The target is a bacterial DUF4258 domain-containing protein: MADDILQRVRAAADKRLLFLPHTIRQMSRPDRMVATTEVEVVITTGEVIEDYPEDARGHSCLILGFGQDDRAIHVVCAPKDEYLAIITAYLPNPDQWTSDFRRRR

The starting binder is a 124-residue nanobody (VHH), numbered sequentially along its chain: AVQLQASGGGFVQPGGSLRLSCAASGFTDDNYVIGWFRQAPGKEREFVSYIVWAIGTSYYADSVKGRFTISRDNSKNTVYLQMNSLRAEDTATYYCAKIPPGGRHRLVSSVDYWGQGTQVTVSS

Predicted starting complex, target first:
Amino acid sequence: MADDILQRVRAAADKRLLFLPHTIRQMSRPDRMVATTEVEVVITTGEVIEDYPEDARGHSCLILGFGQDDRAIHVVCAPKDEYLAIITAYLPNPDQWTSDFRRRR
Amino acid sequence: AVQLQASGGGFVQPGGSLRLSCAASGFTDDNYVIGWFRQAPGKEREFVSYIVWAIGTSYYADSVKGRFTISRDNSKNTVYLQMNSLRAEDTATYYCAKIPPGGRHRLVSSVDYWGQGTQVTVSS
Repeated sequence: MADDILQRVRAAADKRLLFLPHTIRQMSRPDRMVATTEVEVVITTGEVIEDYPEDARGHSCLILGFGQDDRAIHVVCAPKDEYLAIITAYLPNPDQWTSDFRRRR
Repeated sequence: AVQLQASGGGFVQPGGSLRLSCAASGFTDDNYVIGWFRQAPGKEREFVSYIVWAIGTSYYADSVKGRFTISRDNSKNTVYLQMNSLRAEDTATYYCAKIPPGGRHRLVSSVDYWGQGTQVTVSS
């Protein structure tokens, strides 16, 4: 259930967040410019909108939250025993998502 | 039950300072945002500032940046708004508010709990 993965995400995030070098590069793209501090806000105050229990990277989920200037941010993450792995963070495309960015078109 | 109680308003001259307090109770977790909003007579309620309770990250409306500082005291479950260099246009009723997970932080419509307002009047 989405609530079960959220508990695991929060517990892992309390230990630490892990950003891989590729993840940092993608967050730094000129068309994203997502800061790690914004990811922290999204993880802390966001909502799980998709659950991926069969992800090859381990059980992962998609969290919707809001960063600087209240812009919508999607974060894909996977809770591990000692850290929360941040797989990607991006600004959702309104062509692919409903206007609230919670559901795929 | 979640309760928010705002206090600390008053009369002040332009250029003066006030500190507002928002005492919070009834929270069962820490994954929310506490915000300050204000409403002048005849105007719509507007965003002022917010703080992410668990981690202390804060953001401000452009109109108050550099003059207002939001902070929290975890031991007292209280959020503060330090208002410096006050101007006549800051005159309003100030409300503290709780925004639940998944809500936009600057929108009045995202708020699930409002505190009672406290009046700030800036006049010479």

The site spans helical target residues (including R10, E40, V41, T44 and T45) and a strand-and-loop stretch from F66 to D70. The binder's CDR1 and CDR2 lie mostly against the helices, while CDR3 runs from target T45 across F66 to the acidic pair D69 and D70. All structures and effects here come from comparing computed models, and none is measured. Each mutant is made from the parent sequence, meaning the best design up to that point.

The P101Y/H105R/R106Y mutant is predicted to bind far less tightly than the parent sequence. In the parent, P101 only grazes target T45 and G46, H105 rests on target F66, and R106 forms a salt bridge with target D69. The mutant has no reliable docked position. Losing the salt bridge is a plausible cause, but the mutations cannot be judged separately.

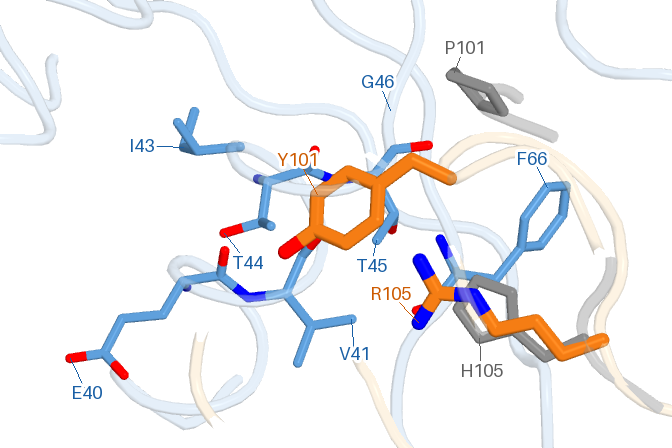
H105R and P101Y laid onto the parent pose near target T45, G46 and F66, with old side chains gray, new ones orange and target residues blue. These views use one predicted model apiece and draw its polar contacts as dashes; a bond that most other predictions lack is treated as absent in the text.

Predicted affinity decreases following H105P. Proline still lies against target F66, but it has no amide hydrogen, and this position's backbone hydrogen bond to target D70 disappears. Binder R104 also trades its bond to the backbone of target D70 for a salt bridge, which apparently does not compensate.

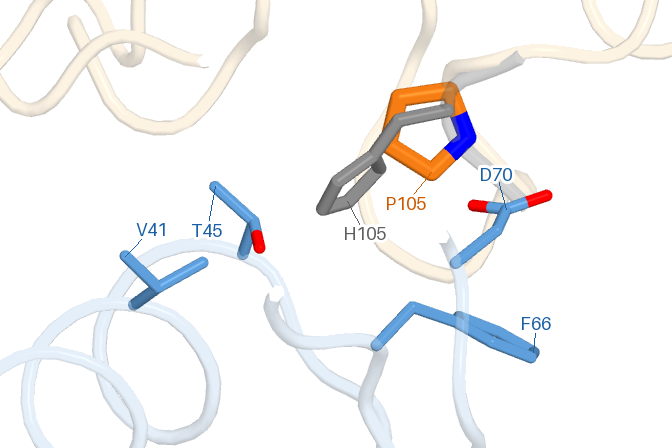
H105P with target T45, F66 and D70.

Introducing D30E, R104D and L107T sharply lowers the modelled affinity. Binder D30 has no lasting contact and L107 only brushes target D70, whereas R104 lies across target F66 and D70. The mutant cannot be placed with confidence. An aspartate at 104 could be repelled by the acidic patch, though the other mutations may contribute.

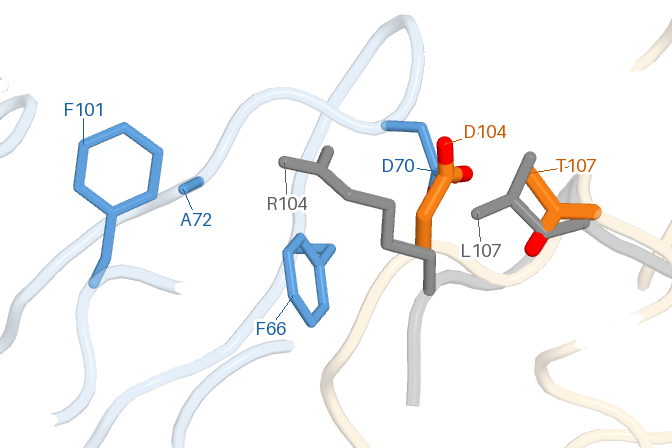
R104D and L107T laid onto the parent pose near target F66, D70 and F101.

With Y50H in place, the binder is expected to hold the target about as before. The CDR2 tyrosine scarcely reaches target G67 and the histidine makes no steady contact, while binder Y59 settles against that glycine. Little seems to be at stake in this swap, and the parent keeps Y50.

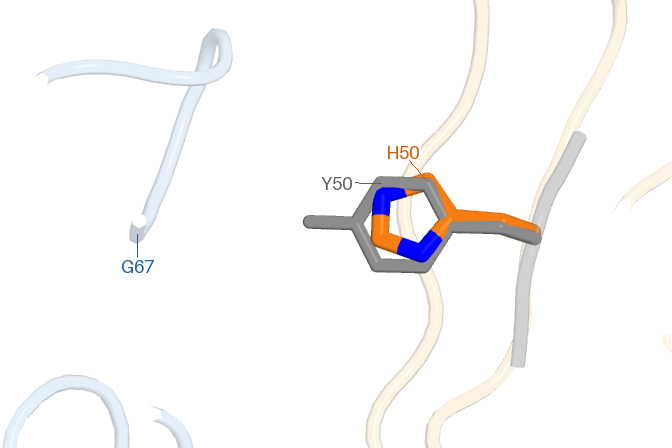
Y50H beside target G67.

G102N seems to hurt binding in the prediction. The backbone of binder G102 hydrogen-bonds to the backbone of target T45 and to target R102. Asparagine loses these bonds and only skims the surface. Binder N31, V33 and H105 also lose packing, which suggests a disturbance beyond the mutated position.

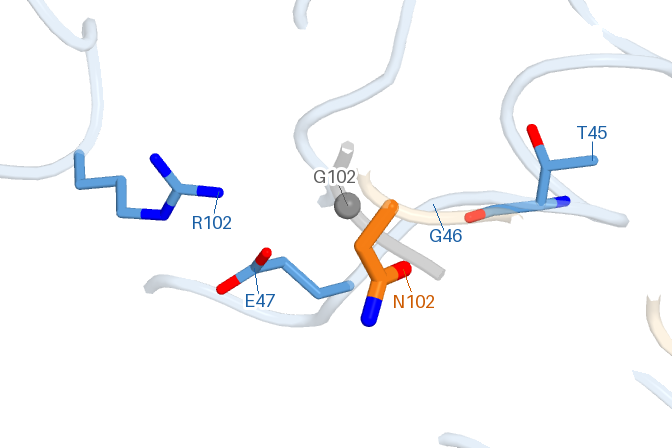
G102N with target T45, G46, E47 and R102.

Once V33A, P100L and R104P are introduced, the nanobody becomes a far weaker binder in the model. In the parent, V33 touches target T45, P100 has no steady contact, and R104 covers target F66 and D70. No dependable pose emerges for the mutant. Proline at 104 removes a long contacting side chain and may bend CDR3, but its share of the loss is unknown.

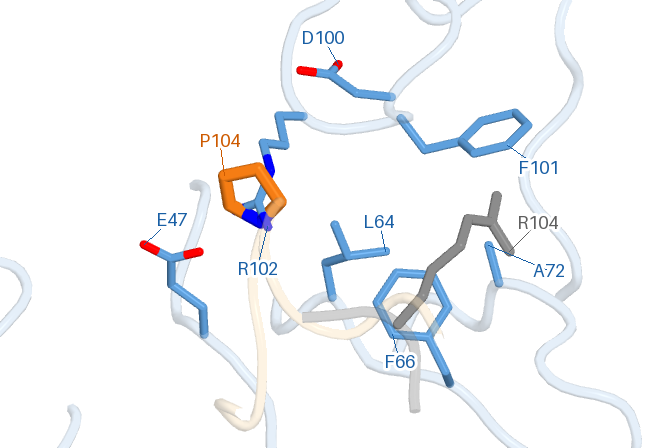
R104P laid onto the parent pose near target L64, F66 and F101.

The N31R/P101R/H105P mutant is predicted to bind about as tightly as the parent sequence, which is retained. R31 keeps the asparagine's contact with target R10 and adds a salt bridge to target D14. R101 packs against target L6 and G46, where proline made little contact. Both arginines sit near the like charge of target R10, however, and P105 again loses its backbone bond to target D70. Since H105P alone is unfavorable, the arginines together appear to offset it.

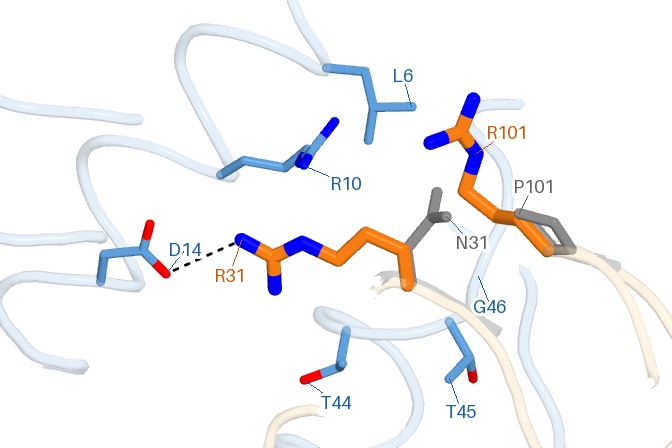
N31R and P101R with target L6, R10, D14 and G46.

Computed affinity falls steeply following R106G. Glycine preserves the backbone hydrogen bond to target D70 but gives up arginine's packing there and its salt bridge with target D69. A new bond from binder Y50 to the backbone of target G67 does not rescue it. The side chain at 106 therefore seems important, and glycine may also loosen the loop.

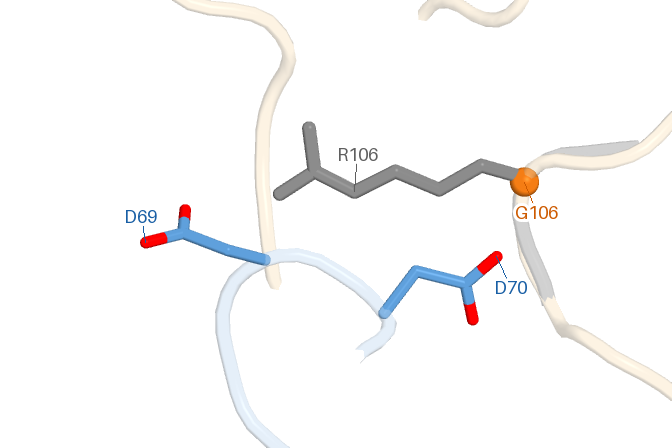
R106G with target D69 and D70.

Introducing G102F increases the predicted affinity. Phenylalanine keeps the backbone-to-backbone bond with target T45 and lays its ring against target G46, E47, L64 and F66. The bond to target R102 goes, as does some packing by binder N31, V33 and V52. The ring probably gains by covering surface that glycine leaves open and polar asparagine fails to use. This mutant becomes the parent sequence.

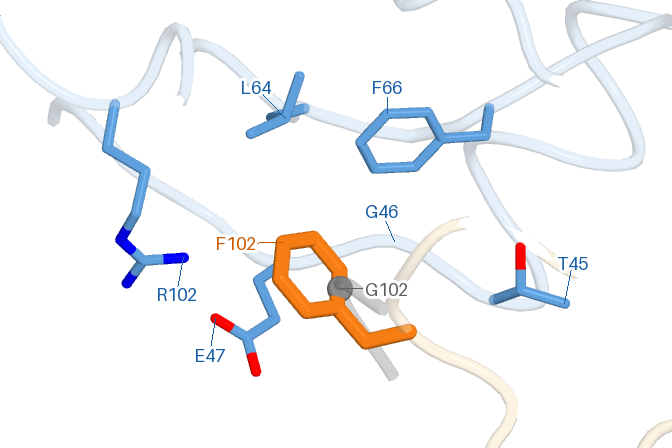
G102F with target T45, G46, E47, L64 and F66.

With R104Y in place, the binder is expected to hold the target much more loosely. Arginine lies along target F66 and D70, and the tyrosine mutant yields no trustworthy pose. An aromatic ring might suit the phenylalanine, but it lacks the flexibility and positive charge that probably suit the aspartate beside it.

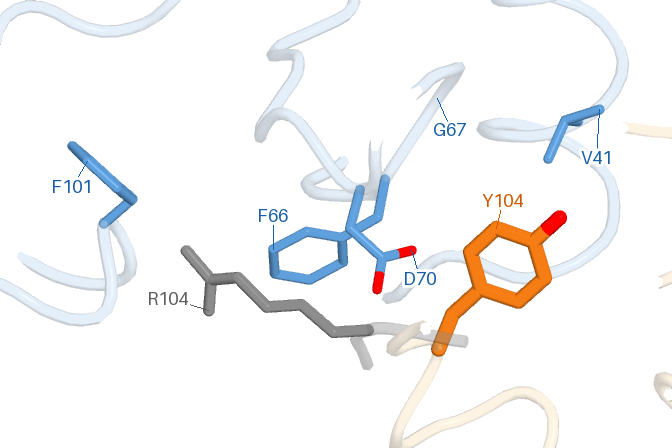
R104Y laid onto the parent pose near target F66, G67 and D70.

N31Y seems to hurt predicted binding badly. In the current parent, N31 hydrogen-bonds to the backbone of target T44. Tyrosine replaces this with packing against target R10 and T44, while binder F102 loses its backbone bond to target T45 and binder Y59 leaves target G67. The cost may lie in those shifts as much as at position 31.

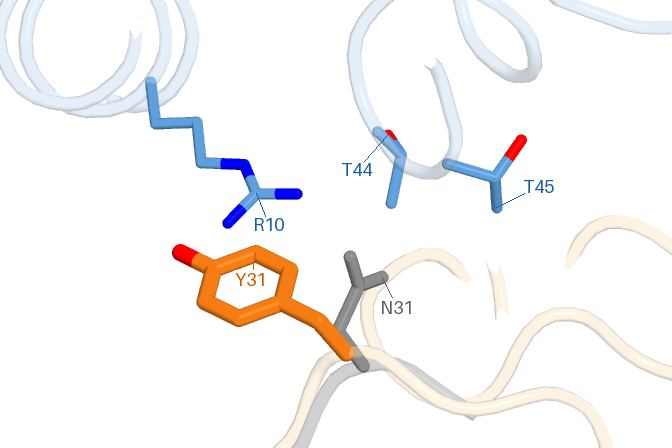
N31Y with target R10, T44 and T45.

Once P101Q is introduced, the nanobody is modelled as a weaker binder. Glutamine keeps proline's contact with target T45 and adds a hydrogen bond to the backbone of target T44, although binder Y59 slips off target G67. The local contacts do not explain the decline. Proline's rigidity may help hold CDR3 in shape.

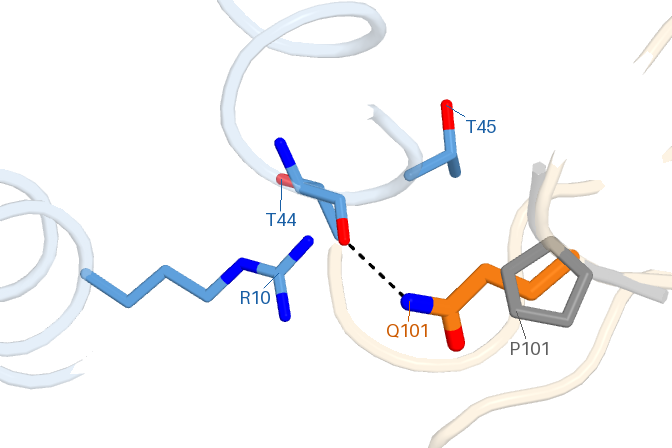
P101Q with target R10, T44 and T45.

Taken alone, V33T is predicted to bind far less tightly than the parent sequence. Valine and the similarly shaped but more polar threonine both just graze target T45. Elsewhere, binder V52 shifts from target T45 to T44, binder H105 gains target F66, and the packing against target G67 and L64 is lost. These small rearrangements do not clearly account for so large a drop.

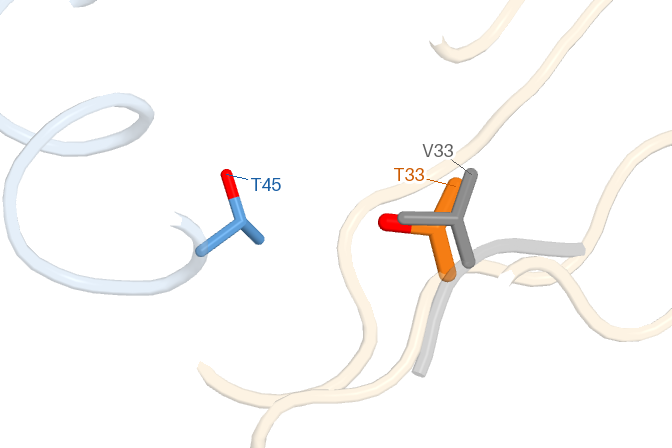
V33T beside target T45.

Predicted affinity decreases following R106Q. Glutamine retains the packing against target D69 and D70 and the backbone bond to the latter, but being neutral it cannot form the salt bridge. Together with the larger loss for glycine in an earlier parent, this suggests that both the charge and the length of arginine count.

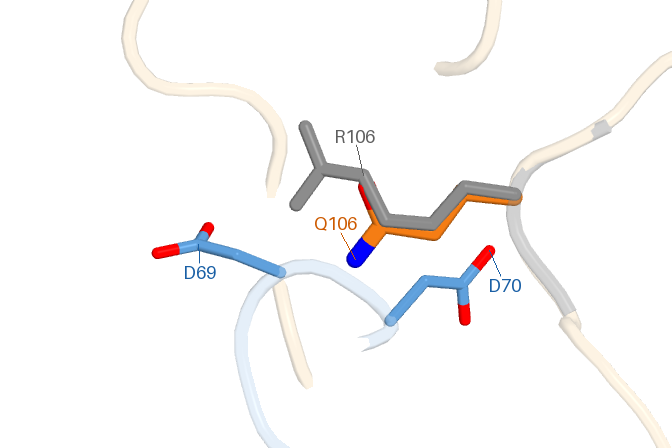
R106Q with target D69 and D70.

Introducing N31Y, A54R and T57I raises the modelled affinity. Y31 again exchanges a hydrogen bond for packing against target R10 and T44. Where alanine hardly reaches target T44, R54 lies against it and forms a salt bridge with target D14. I57 extends threonine's contact with target V41 to T37 and E40 along the helix. Binder V52 regains target T44, while binder F102 comes away from target L64 and F66. Because N31Y alone is strongly unfavorable, the benefit probably involves one or both CDR2 mutations. All three pass into the parent sequence.

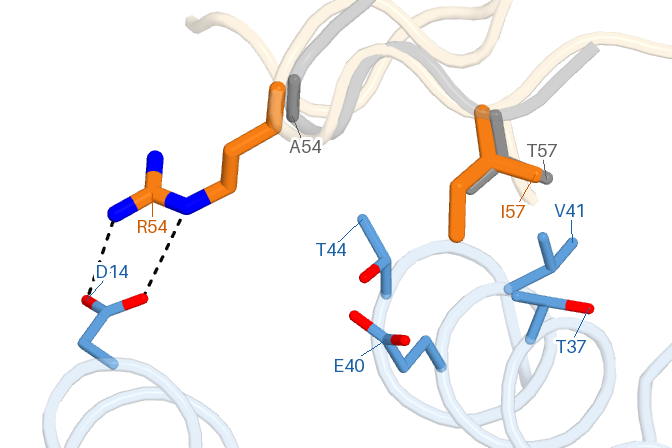
T57I and A54R with target D14, T37, E40, V41 and T44.

With V33T made in this new parent, the binder is expected to hold the target more tightly. Either side chain makes only glancing contact with target T45, so the contacts do not explain the reversal. The effect appears to depend on the residues now at binder positions 31, 54 and 57. T33 is carried forward.

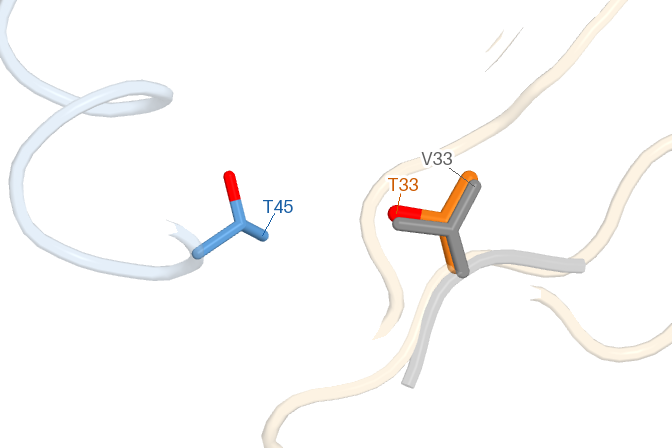
V33T next to target T45.

The combination of Y31W, I55T and R106N seems very damaging to predicted binding. In the parent, Y31 rests on target R10 and T44, I55 covers target E40 and V41, and R106 pairs with target D69. The mutant has no reliable pose. A bulkier ring, a smaller hydrophobic contact and a lost charge could each contribute.

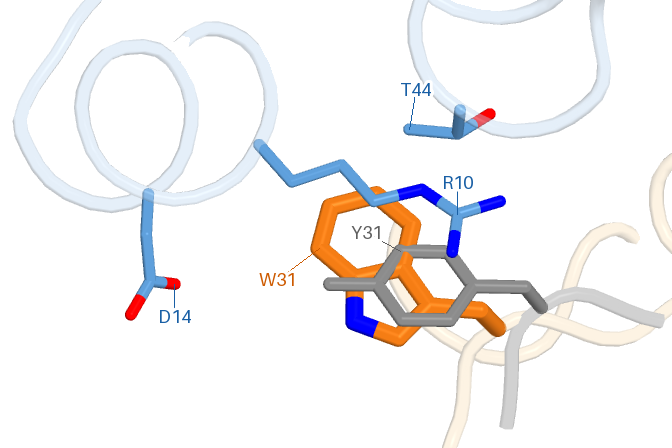
Y31W laid onto the parent pose near target R10, D14 and T44.

Once Y59R is introduced, the nanobody is predicted to be a much weaker binder. Tyrosine lies against target Q68, whereas arginine hydrogen-bonds to target T37 instead. Binder F102 loses a backbone bond to target R102 that is present in this parent, and binder H105 loses its packing against target F66. The ring at 59 may help seat the binder so that CDR3 fits.

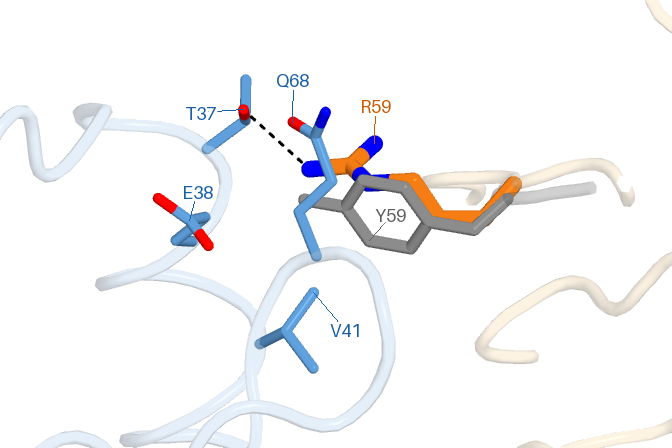
Y59R with target T37, E38, V41 and Q68.

The Y31R/F102G/H105P mutant is computed to bind far less tightly than the parent sequence. R31 gains a salt bridge with target D14, but gives up target T44 and sits by the positive target R10. G102 keeps the backbone bond to target T45 while losing the bond to target R102 and the ring's contacts with target L6, G46 and E47. P105 loses histidine's hydrogen bonds to target T45 and D70 and its packing against target F66. The earlier single mutants suggest that both CDR3 changes are costly.

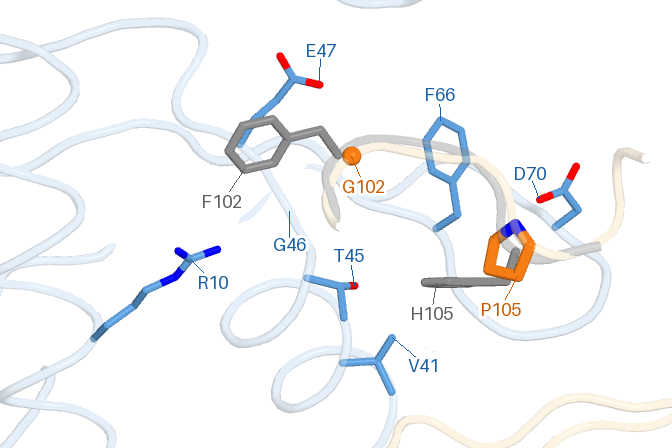
F102G and H105P with target T45, G46, E47, F66 and D70.

The best design overall carries N31Y, V33T, A54R, T57I and G102F, has a confidently modelled interface, and is predicted to bind far better than the start: AVQLQASGGGFVQPGGSLRLSCAASGFTDDYYTIGWFRQAPGKEREFVSYIVWRIGISYYADSVKGRFTISRDNSKNTVYLQMNSLRAEDTATYYCAKIPPFGRHRLVSSVDYWGQGTQVTVSS

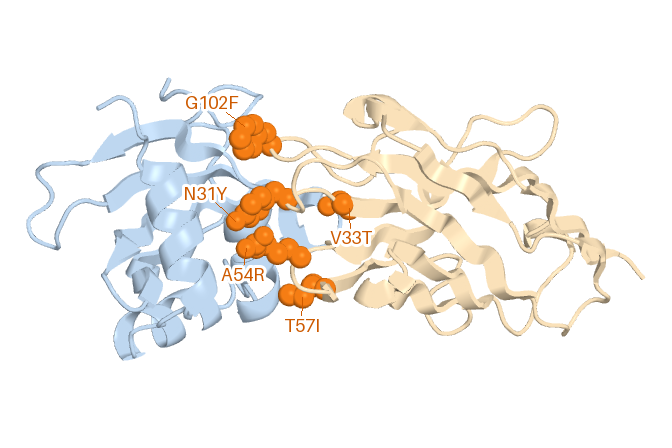
The whole final complex, with the target pale blue, the binder pale orange and the side chains that differ from the start as orange spheres.

The predictions favor a binder whose CDR3 carries much of the interface. Position 102 does best with phenylalanine, its ring over target G46 and E47 and its backbone bonded to target T45. Arginine at 104 and histidine at 105 suit target F66 and D70, and position 106 needs a long, positive side chain to pair with target D69. On the helical side, the favored arrangement has hydrophobic V52, I55 and I57 around target V41, and R54 reaching target D14. Binder Y59 rests on target Q68, and binder P101 on target T45.

The models disfavor proline at 105, asparagine at 102, glutamine at 101, arginine at 59, and every tested replacement of R104 or R106. An added hydrogen bond is not enough to make a mutation favorable. Binder Y31 and T33 are favored only in designs that also carry R54 and I57, and should not be transferred on their own.